# Designing a nanobody against an Imm32 family immunity protein

A binder that covers a charged side chain must replace the water it displaces, while one that covers an aromatic ring must fit closely against it. The site considered here, on an Imm32 family immunity protein from *Brevundimonas* sp., poses both problems at once. It is largely helical, with aspartates lying beside an exposed tryptophan, and is bordered by a loop and by strand residues.

Target sequence: MPAATPEDQKAVSEIYDALWALVDRRTQPEQFPEFVATRHHENAVELAGNTDGLLLLAAYALRTAMAKHEGYHEHIDEVAFAKAGSVSVIISRL

Starting nanobody (VHH, 121 residues): QVQLQESGGGVVGPGGSLRLACAFSGRNARNYTIAWFRQTPGEERDFVAAIDWNGRDTSYGDFVEGRFTITRDNAKNTVNLQMNFLKPEDTADYYCAAAYNLESLDKIAYWGQGTQVTVSS

Structure prediction before any mutation:
């Protein structure tokens, strides 16, 4: 990705903060994140979740995009927020 | 949703060392940047140090001058502040805080209750 301007860096950081503020205020039991990644074909993966699971997926993608270091990555598995039986997902910054 | 509990404060002589700990818990607590701030009576809270969610990136206030080290252990749900070469000017209440990222330490989502550090001769 081309070098980001200071303005773009600030804007992405503000989007990330707003996303977490939304996640933070979603506190009801039915808002507990659910996420599962399923391999359907050798060339297809389904990423499925409720609203809150998909918000966490977006947050992980966004902070990976914000990463200062090439090769930064995040794991989405049972330790993070994926359900048992999910394939492991790695989100990496090239 | 995040609870923060500080410990390790106390009284020490000039040049001494203390290690503060912040235990964090709650939904998504491991996803937060954890920071330390300090406050003397009648003043605003000053930024001391911060460490991101995976322990890779850190930031320090200018007055730290290399004397403090922040570390993070997500397996134990703790962040530690090792404070060396303490000066009387370091006397303050020290607060653990949770923020969304290192770039927005002006916006704190959760605060701990604080622990007192006193440096006296």

Residues are numbered sequentially along each chain, without an antibody numbering scheme. All structures and binding effects described here are computed, and none has been tested by experiment. Each variant carries one mutation of the nanobody and is compared with the working design, the best sequence up to that point.

## 1. Tyr32→Ala

Swapping in Tyr32→Ala leaves the nanobody a much weaker predicted binder. Tyr32, in CDR1, hydrogen-bonds to Asp24 on the target's helical face. Alanine has neither the reach nor a donor group to serve this carboxylate, and the variant cannot be placed reliably on the target.

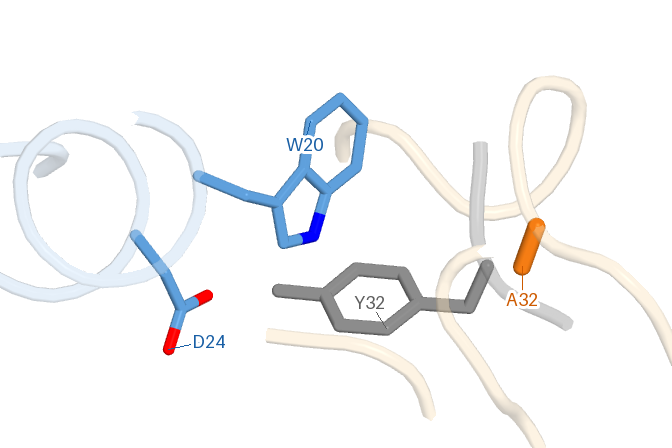
Tyr32→Ala near target Trp20 and Asp24, with the old side chain in gray, the new in orange and target residues in blue, as in all close-ups. The close-ups each come from a single predicted structure, whose polar contacts are dashed; only those that persist from model to model count as bonds in the text.

## 2. Tyr32→Val

Predicted binding by the Tyr32→Val variant falls far short of the working design's. Valine offers more hydrophobic bulk than alanine, but it too gives up the hydrogen bond to target Asp24, and no dependable complex emerges. A small nonpolar group appears to be a poor partner for this acid.

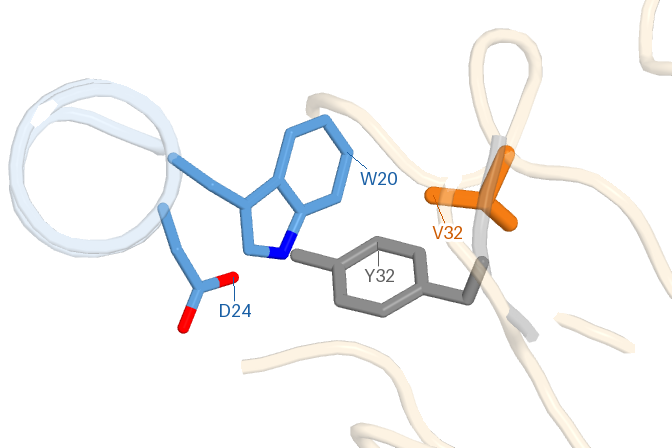
Tyr32→Val beside target Trp20 and Asp24.

## 3. Trp53→Asp

Under Trp53→Asp, modeled affinity for the target goes down. The CDR2 tryptophan rests against target Arg63 and hydrogen-bonds to the strand residues Tyr72 and Glu74. Aspartate could in principle pair with the arginine, but it removes the ring and brings a negative charge toward Glu74. The variant's placement is uncertain, so this explanation remains an inference.

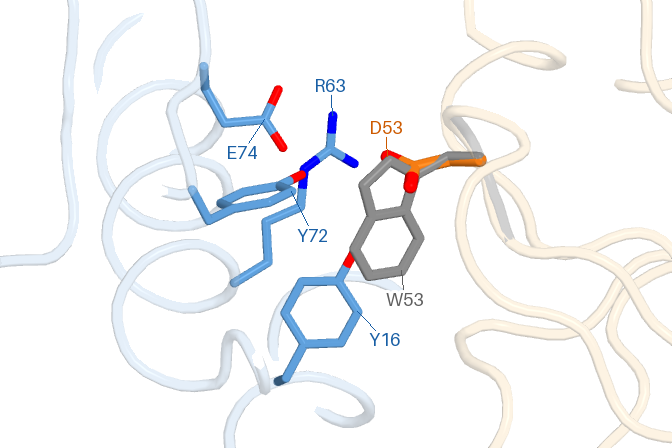
Trp53→Asp, laid onto the earlier design's pose, with target Tyr16, Arg63, Tyr72 and Glu74.

## 4. Asn101→Gln

With Asn101→Gln in place, predicted binding is stronger than for the working design. Asn101, in CDR3, hydrogen-bonds to target Ser13 and Asp17 and lies against Tyr16. Glutamine keeps these interactions and adds a hydrogen bond to the Ser13 backbone, plausibly because its extra methylene lets the same amide reach farther.

Elsewhere, binder Lys107 gains a salt bridge with target Asp17, and binder Arg27 a hydrogen bond to the backbone of target Gln31, so the benefit may be spread across the interface. This variant becomes the working design.

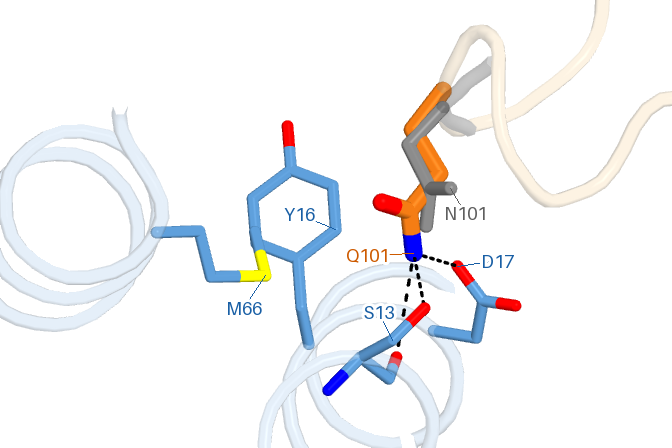
Asn101→Gln among target Ser13, Tyr16, Asp17 and Met66.

## 5. Tyr110→Pro

Tyr110→Pro seems to diminish affinity sharply in the model. This CDR3 tyrosine both lies against target Asp24 and hydrogen-bonds to it. Proline cannot donate a hydrogen bond and also constrains the backbone; either could explain why the nanobody no longer finds a well-defined position.

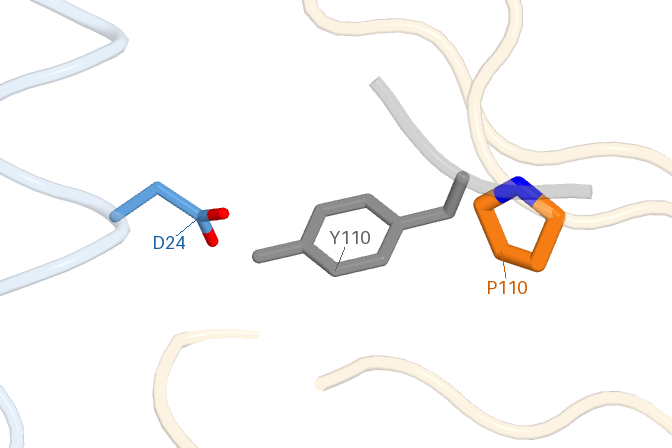
Tyr110→Pro next to target Asp24.

## 6. Arg56→Asp

Introducing Arg56→Asp gives a nanobody expected to bind about as well as the working design. Arg56, in CDR2, only grazes target Tyr72, and the aspartate makes no lasting contact, although neighboring binder Asp57 gains a salt bridge with target Lys68. Tolerance of a charge reversal suggests that position 56 is peripheral. The mutation is not retained.

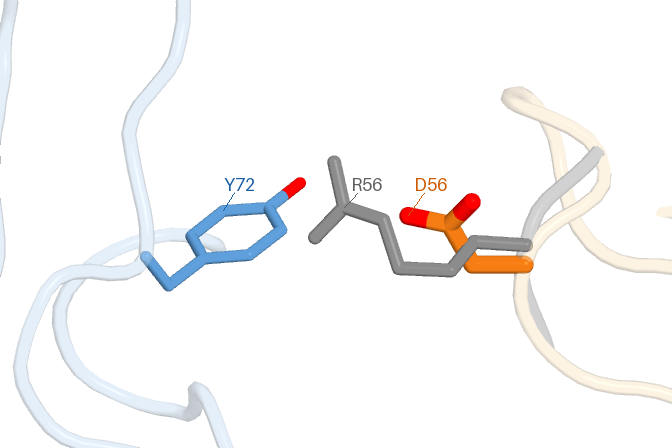
Arg56→Asp near target Tyr72.

## 7. Asn28→Ser

Computed binding by the Asn28→Ser variant trails that of the working design by a wide margin. Asn28, in CDR1, sits against target Trp20, and the serine variant has no reliable bound arrangement. Serine is also polar but is shorter, so the size and flat shape of the amide may matter beside the indole ring.

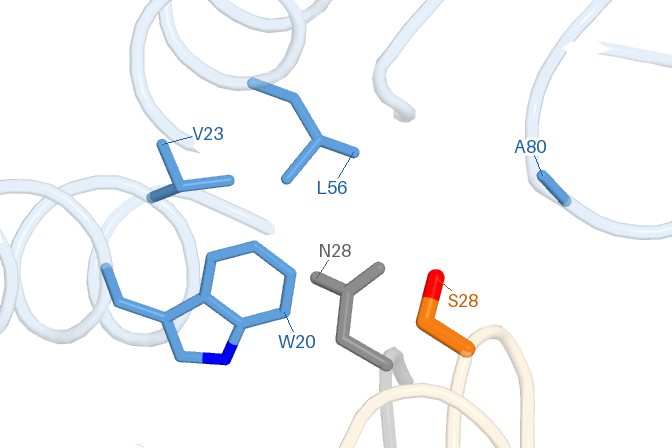
Asn28→Ser with target Trp20, Val23, Leu56 and Ala80.

## 8. Ala109→Asn

Under Ala109→Asn, predicted affinity drops steeply. Ala109, in CDR3, makes only marginal contact with target Asp24, and the model cannot settle on a complex for the variant. So slight a contact does not explain the loss, though a larger side chain might crowd the interface or disturb the loop.

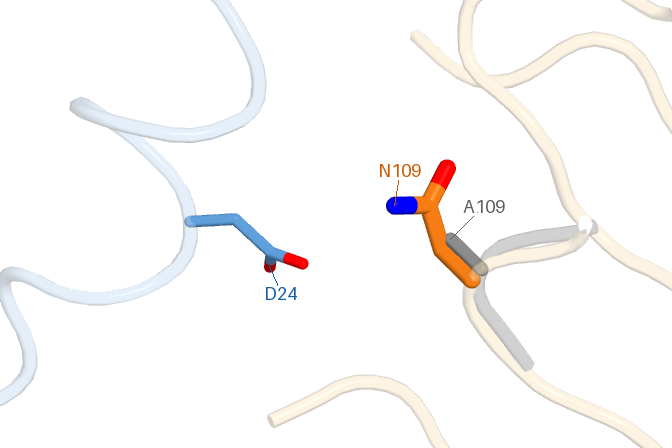
Ala109→Asn, superimposed on the earlier design's pose, near target Asp24.

## 9. Tyr110→Asp

With Tyr110→Asp in place, modeled binding is far weaker than for the working design. A ring that contacts and hydrogen-bonds to target Asp24 gives way to a short carboxylate likely to repel it, and the binding mode becomes uncertain. Together with the proline result, this suggests a need for a donor on a side chain long enough to reach the acid.

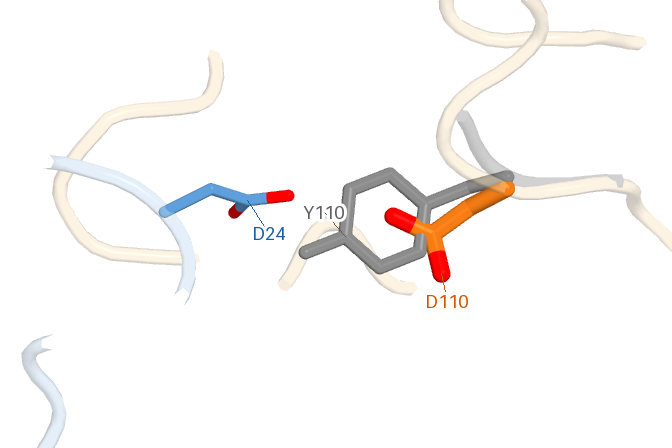
Tyr110→Asp, laid onto the earlier design's pose, beside target Asp24.

## 10. Trp53→Pro

Trp53→Pro appears to reduce computed affinity greatly. In the working design, Trp53 contacts target Tyr16 and Arg63 and hydrogen-bonds to Tyr72 and Glu74. Proline offers no aromatic face or donor and may distort CDR2. As with aspartate here, no trustworthy complex is obtained.

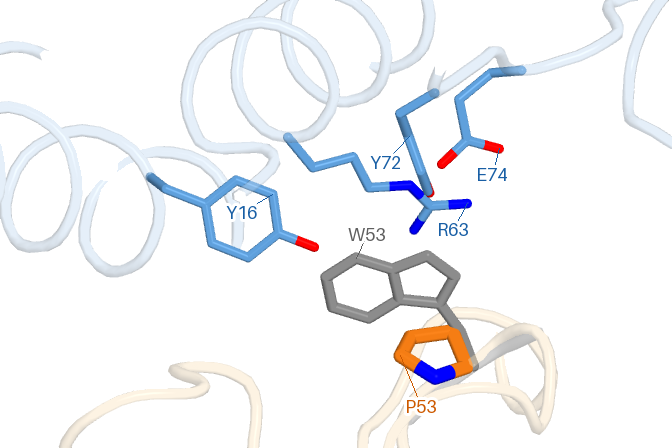
Trp53→Pro, superimposed on the earlier design's pose, with target Tyr16, Arg63, Tyr72 and Glu74.

## 11. Tyr32→Lys

Substituting Tyr32→Lys makes the nanobody a stronger predicted binder. The tyrosine's hydrogen bond to target Asp24 becomes a salt bridge. Read alongside alanine and valine, this suggests that position 32 needs to deliver a donor to the carboxylate, that a positive charge helps, and that the ring is dispensable.

Binder Trp53 now rests on target Glu74 but loses its hydrogen bond to Tyr72, and binder Arg27 releases the backbone of target Gln31. Lys32 joins Gln101 in the working design.

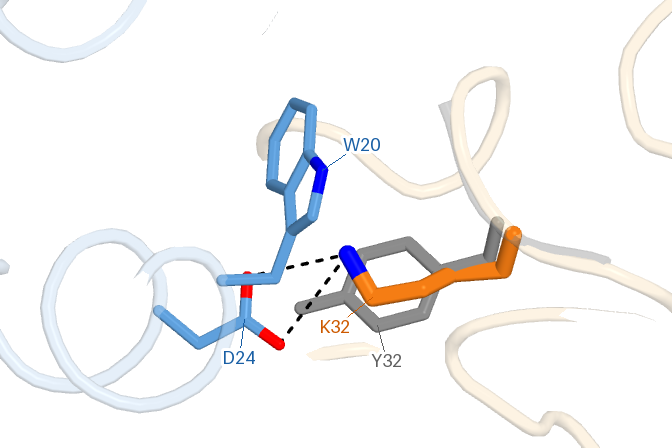
Tyr32→Lys beside target Trp20 and Asp24.

## 12. Ser104→Gly

Predicted binding by the Ser104→Gly variant lags behind that of the working design. The CDR3 serine hydrogen-bonds to target Asp17, whereas glycine has no persistent contact, and the salt bridge from binder Lys107 to Asp17 also disappears.

In CDR1, Arg27 trades the backbone of target Arg26 for those of Gln28 and Gln31, and Asn28 gains a hydrogen bond to target Asp24. These changes apparently fail to compensate for the losses around Asp17, so serine stays.

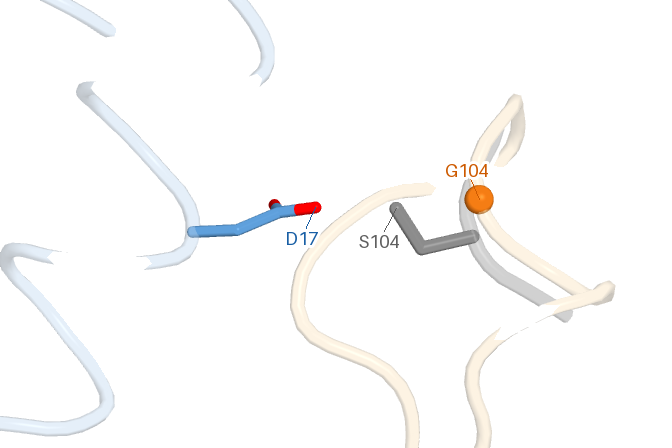
Ser104→Gly next to target Asp17.

## 13. Arg27→Lys

Under Arg27→Lys, expected affinity declines. Arg27, in CDR1, lies against target Phe32 and hydrogen-bonds to the backbone of Arg26. Lysine keeps the Phe32 contact, touches Thr27 and bonds to the Gln31 backbone instead, while binder Asn28 gains a hydrogen bond to target Thr27.

These contacts do not readily explain the decline. Since the charge is unchanged, arginine's flat guanidinium group may simply suit this target loop better.

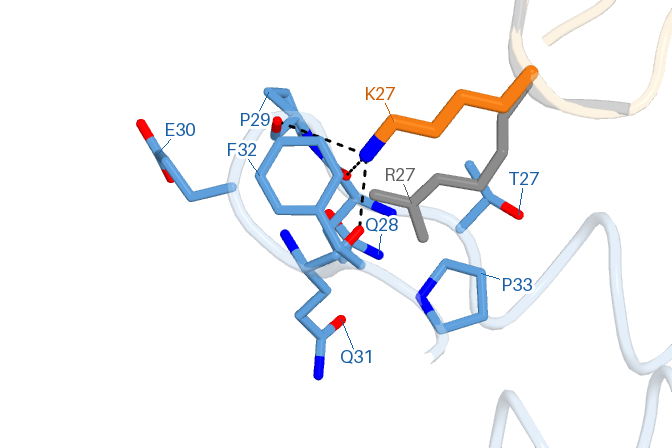
Arg27→Lys along the target segment from Thr27 to Pro33.

## 14. Trp53→His

With Trp53→His in place, the model gives stronger binding than for the working design. At this stage the tryptophan rests on target Arg63 and Glu74 without hydrogen-bonding to either. Histidine stays against Arg63 and hydrogen-bonds to Arg63, Tyr72 and Glu74. Its compact aromatic ring can both donate and accept, which probably suits this mixed-charge patch in a way that aspartate and proline cannot.

Binder Arg27 also moves from the backbone of target Arg26 to those of Gln28 and Gln31, and binder Asn28 gains a hydrogen bond to target Asp24. His53 is carried forward with Lys32 and Gln101.

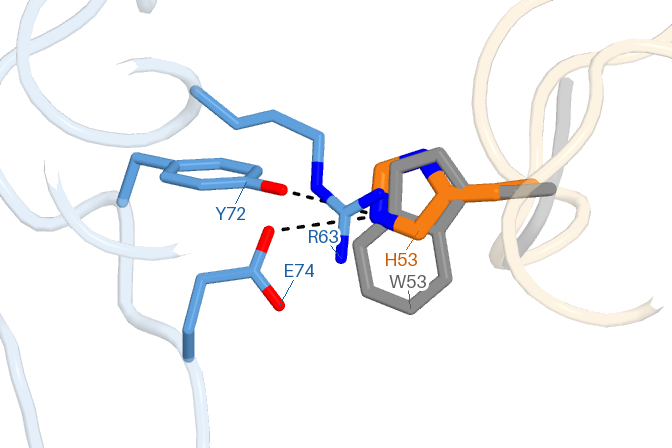
Trp53→His among target Arg63, Tyr72 and Glu74.

## 15. Tyr100→Arg

Tyr100→Arg seems to weaken modeled affinity severely. Tyr100, in CDR3, lies across target Asp17, Trp20 and Ala21. Arginine preserves these contacts and adds a salt bridge with Asp24, but binder Asn28 and Tyr110 lose their hydrogen bonds to that aspartate, and Asn28 also loses its bond to target Thr27.

Asp24 already pairs with binder Lys32, so another cation may merely displace existing partners while fitting the helix less well than a ring. A new salt bridge has to be weighed against what it disrupts.

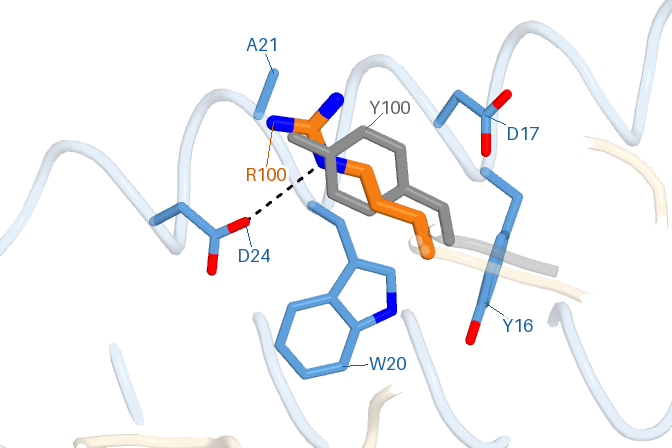
Tyr100→Arg with target Tyr16, Asp17, Trp20, Ala21 and Asp24.

## 16. Asn31→Trp

Swapping in Asn31→Trp yields a weaker predicted binder. Asn31, in CDR1, contacts target Trp20 and Tyr60 and hydrogen-bonds to Tyr60 and Arg63. Tryptophan keeps the interactions with Trp20 and Tyr60 and reaches target Leu56, but loses the bond to Arg63.

Binder Arg30 gains a hydrogen bond to the backbone of target Val79, while binder His53 loses its bond to target Tyr72. The added hydrophobic contact seems not to repay the disturbance to this polar network.

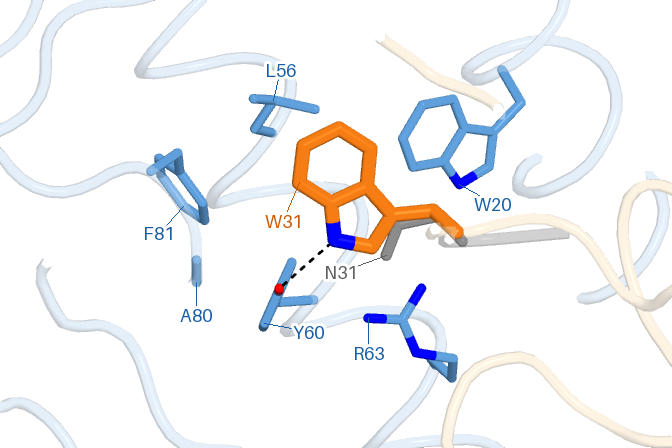
Asn31→Trp among target Trp20, Leu56, Tyr60, Arg63, Ala80 and Phe81.

## 17. Tyr100→Glu

Computed binding by the Tyr100→Glu variant falls well below that of the working design. Glutamate removes the ring that covers target Asp17, Trp20 and Ala21 and would put a negative charge between Asp17 and Asp24. The resulting complex is poorly defined. Since arginine also fares badly, the position probably prefers a neutral aromatic side chain to either charge.

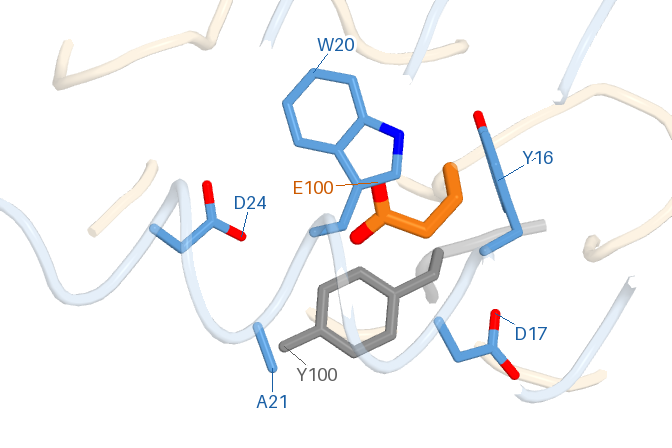
Tyr100→Glu with target Tyr16, Asp17, Trp20, Ala21 and Asp24.

## The resulting design

The best design overall carries Tyr32→Lys/Trp53→His/Asn101→Gln. It is predicted to bind far better than the starting nanobody, although its interface is modeled with only moderate confidence.

Final sequence: QVQLQESGGGVVGPGGSLRLACAFSGRNARNKTIAWFRQTPGEERDFVAAIDHNGRDTSYGDFVEGRFTITRDNAKNTVNLQMNFLKPEDTADYYCAAAYQLESLDKIAYWGQGTQVTVSS

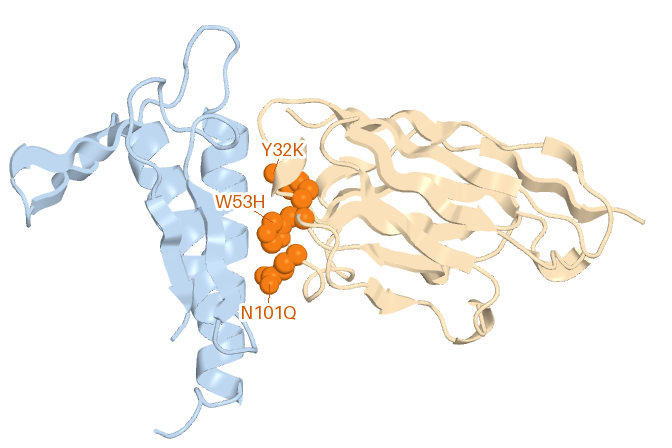
The whole final complex, with the target in pale blue, the binder in pale orange and side chains that differ from the start as orange spheres.

## What the target asks of a binder

The predictions favor donors and well-placed positive charges around the target's helical aspartates. Asp24 is served by binder Lys32, Tyr110 and Asn28, and Asp17 by binder Gln101, Ser104 and Lys107, with the glutamine also reaching target Ser13. Between the acids, target Trp20 is best covered by the neutral ring of binder Tyr100 and the amides of Asn28 and Asn31.

Toward the edges, the models prefer a compact, hydrogen-bonding aromatic ring at binder position 53, facing target Arg63, Tyr72 and Glu74. They also prefer arginine to lysine at position 27, against the target loop around Phe32. Binder position 56 appears permissive.

The predictions disfavor acidic residues at binder positions 53, 100 and 110, proline at 53 and 110, and short side chains that forfeit contacts at 28, 32 and 104. They also argue against added bulk at 31 or 109 and against arginine at 100, where it may crowd Asp24. The favored changes preserve an existing contact while refining its reach, charge or hydrogen bonding.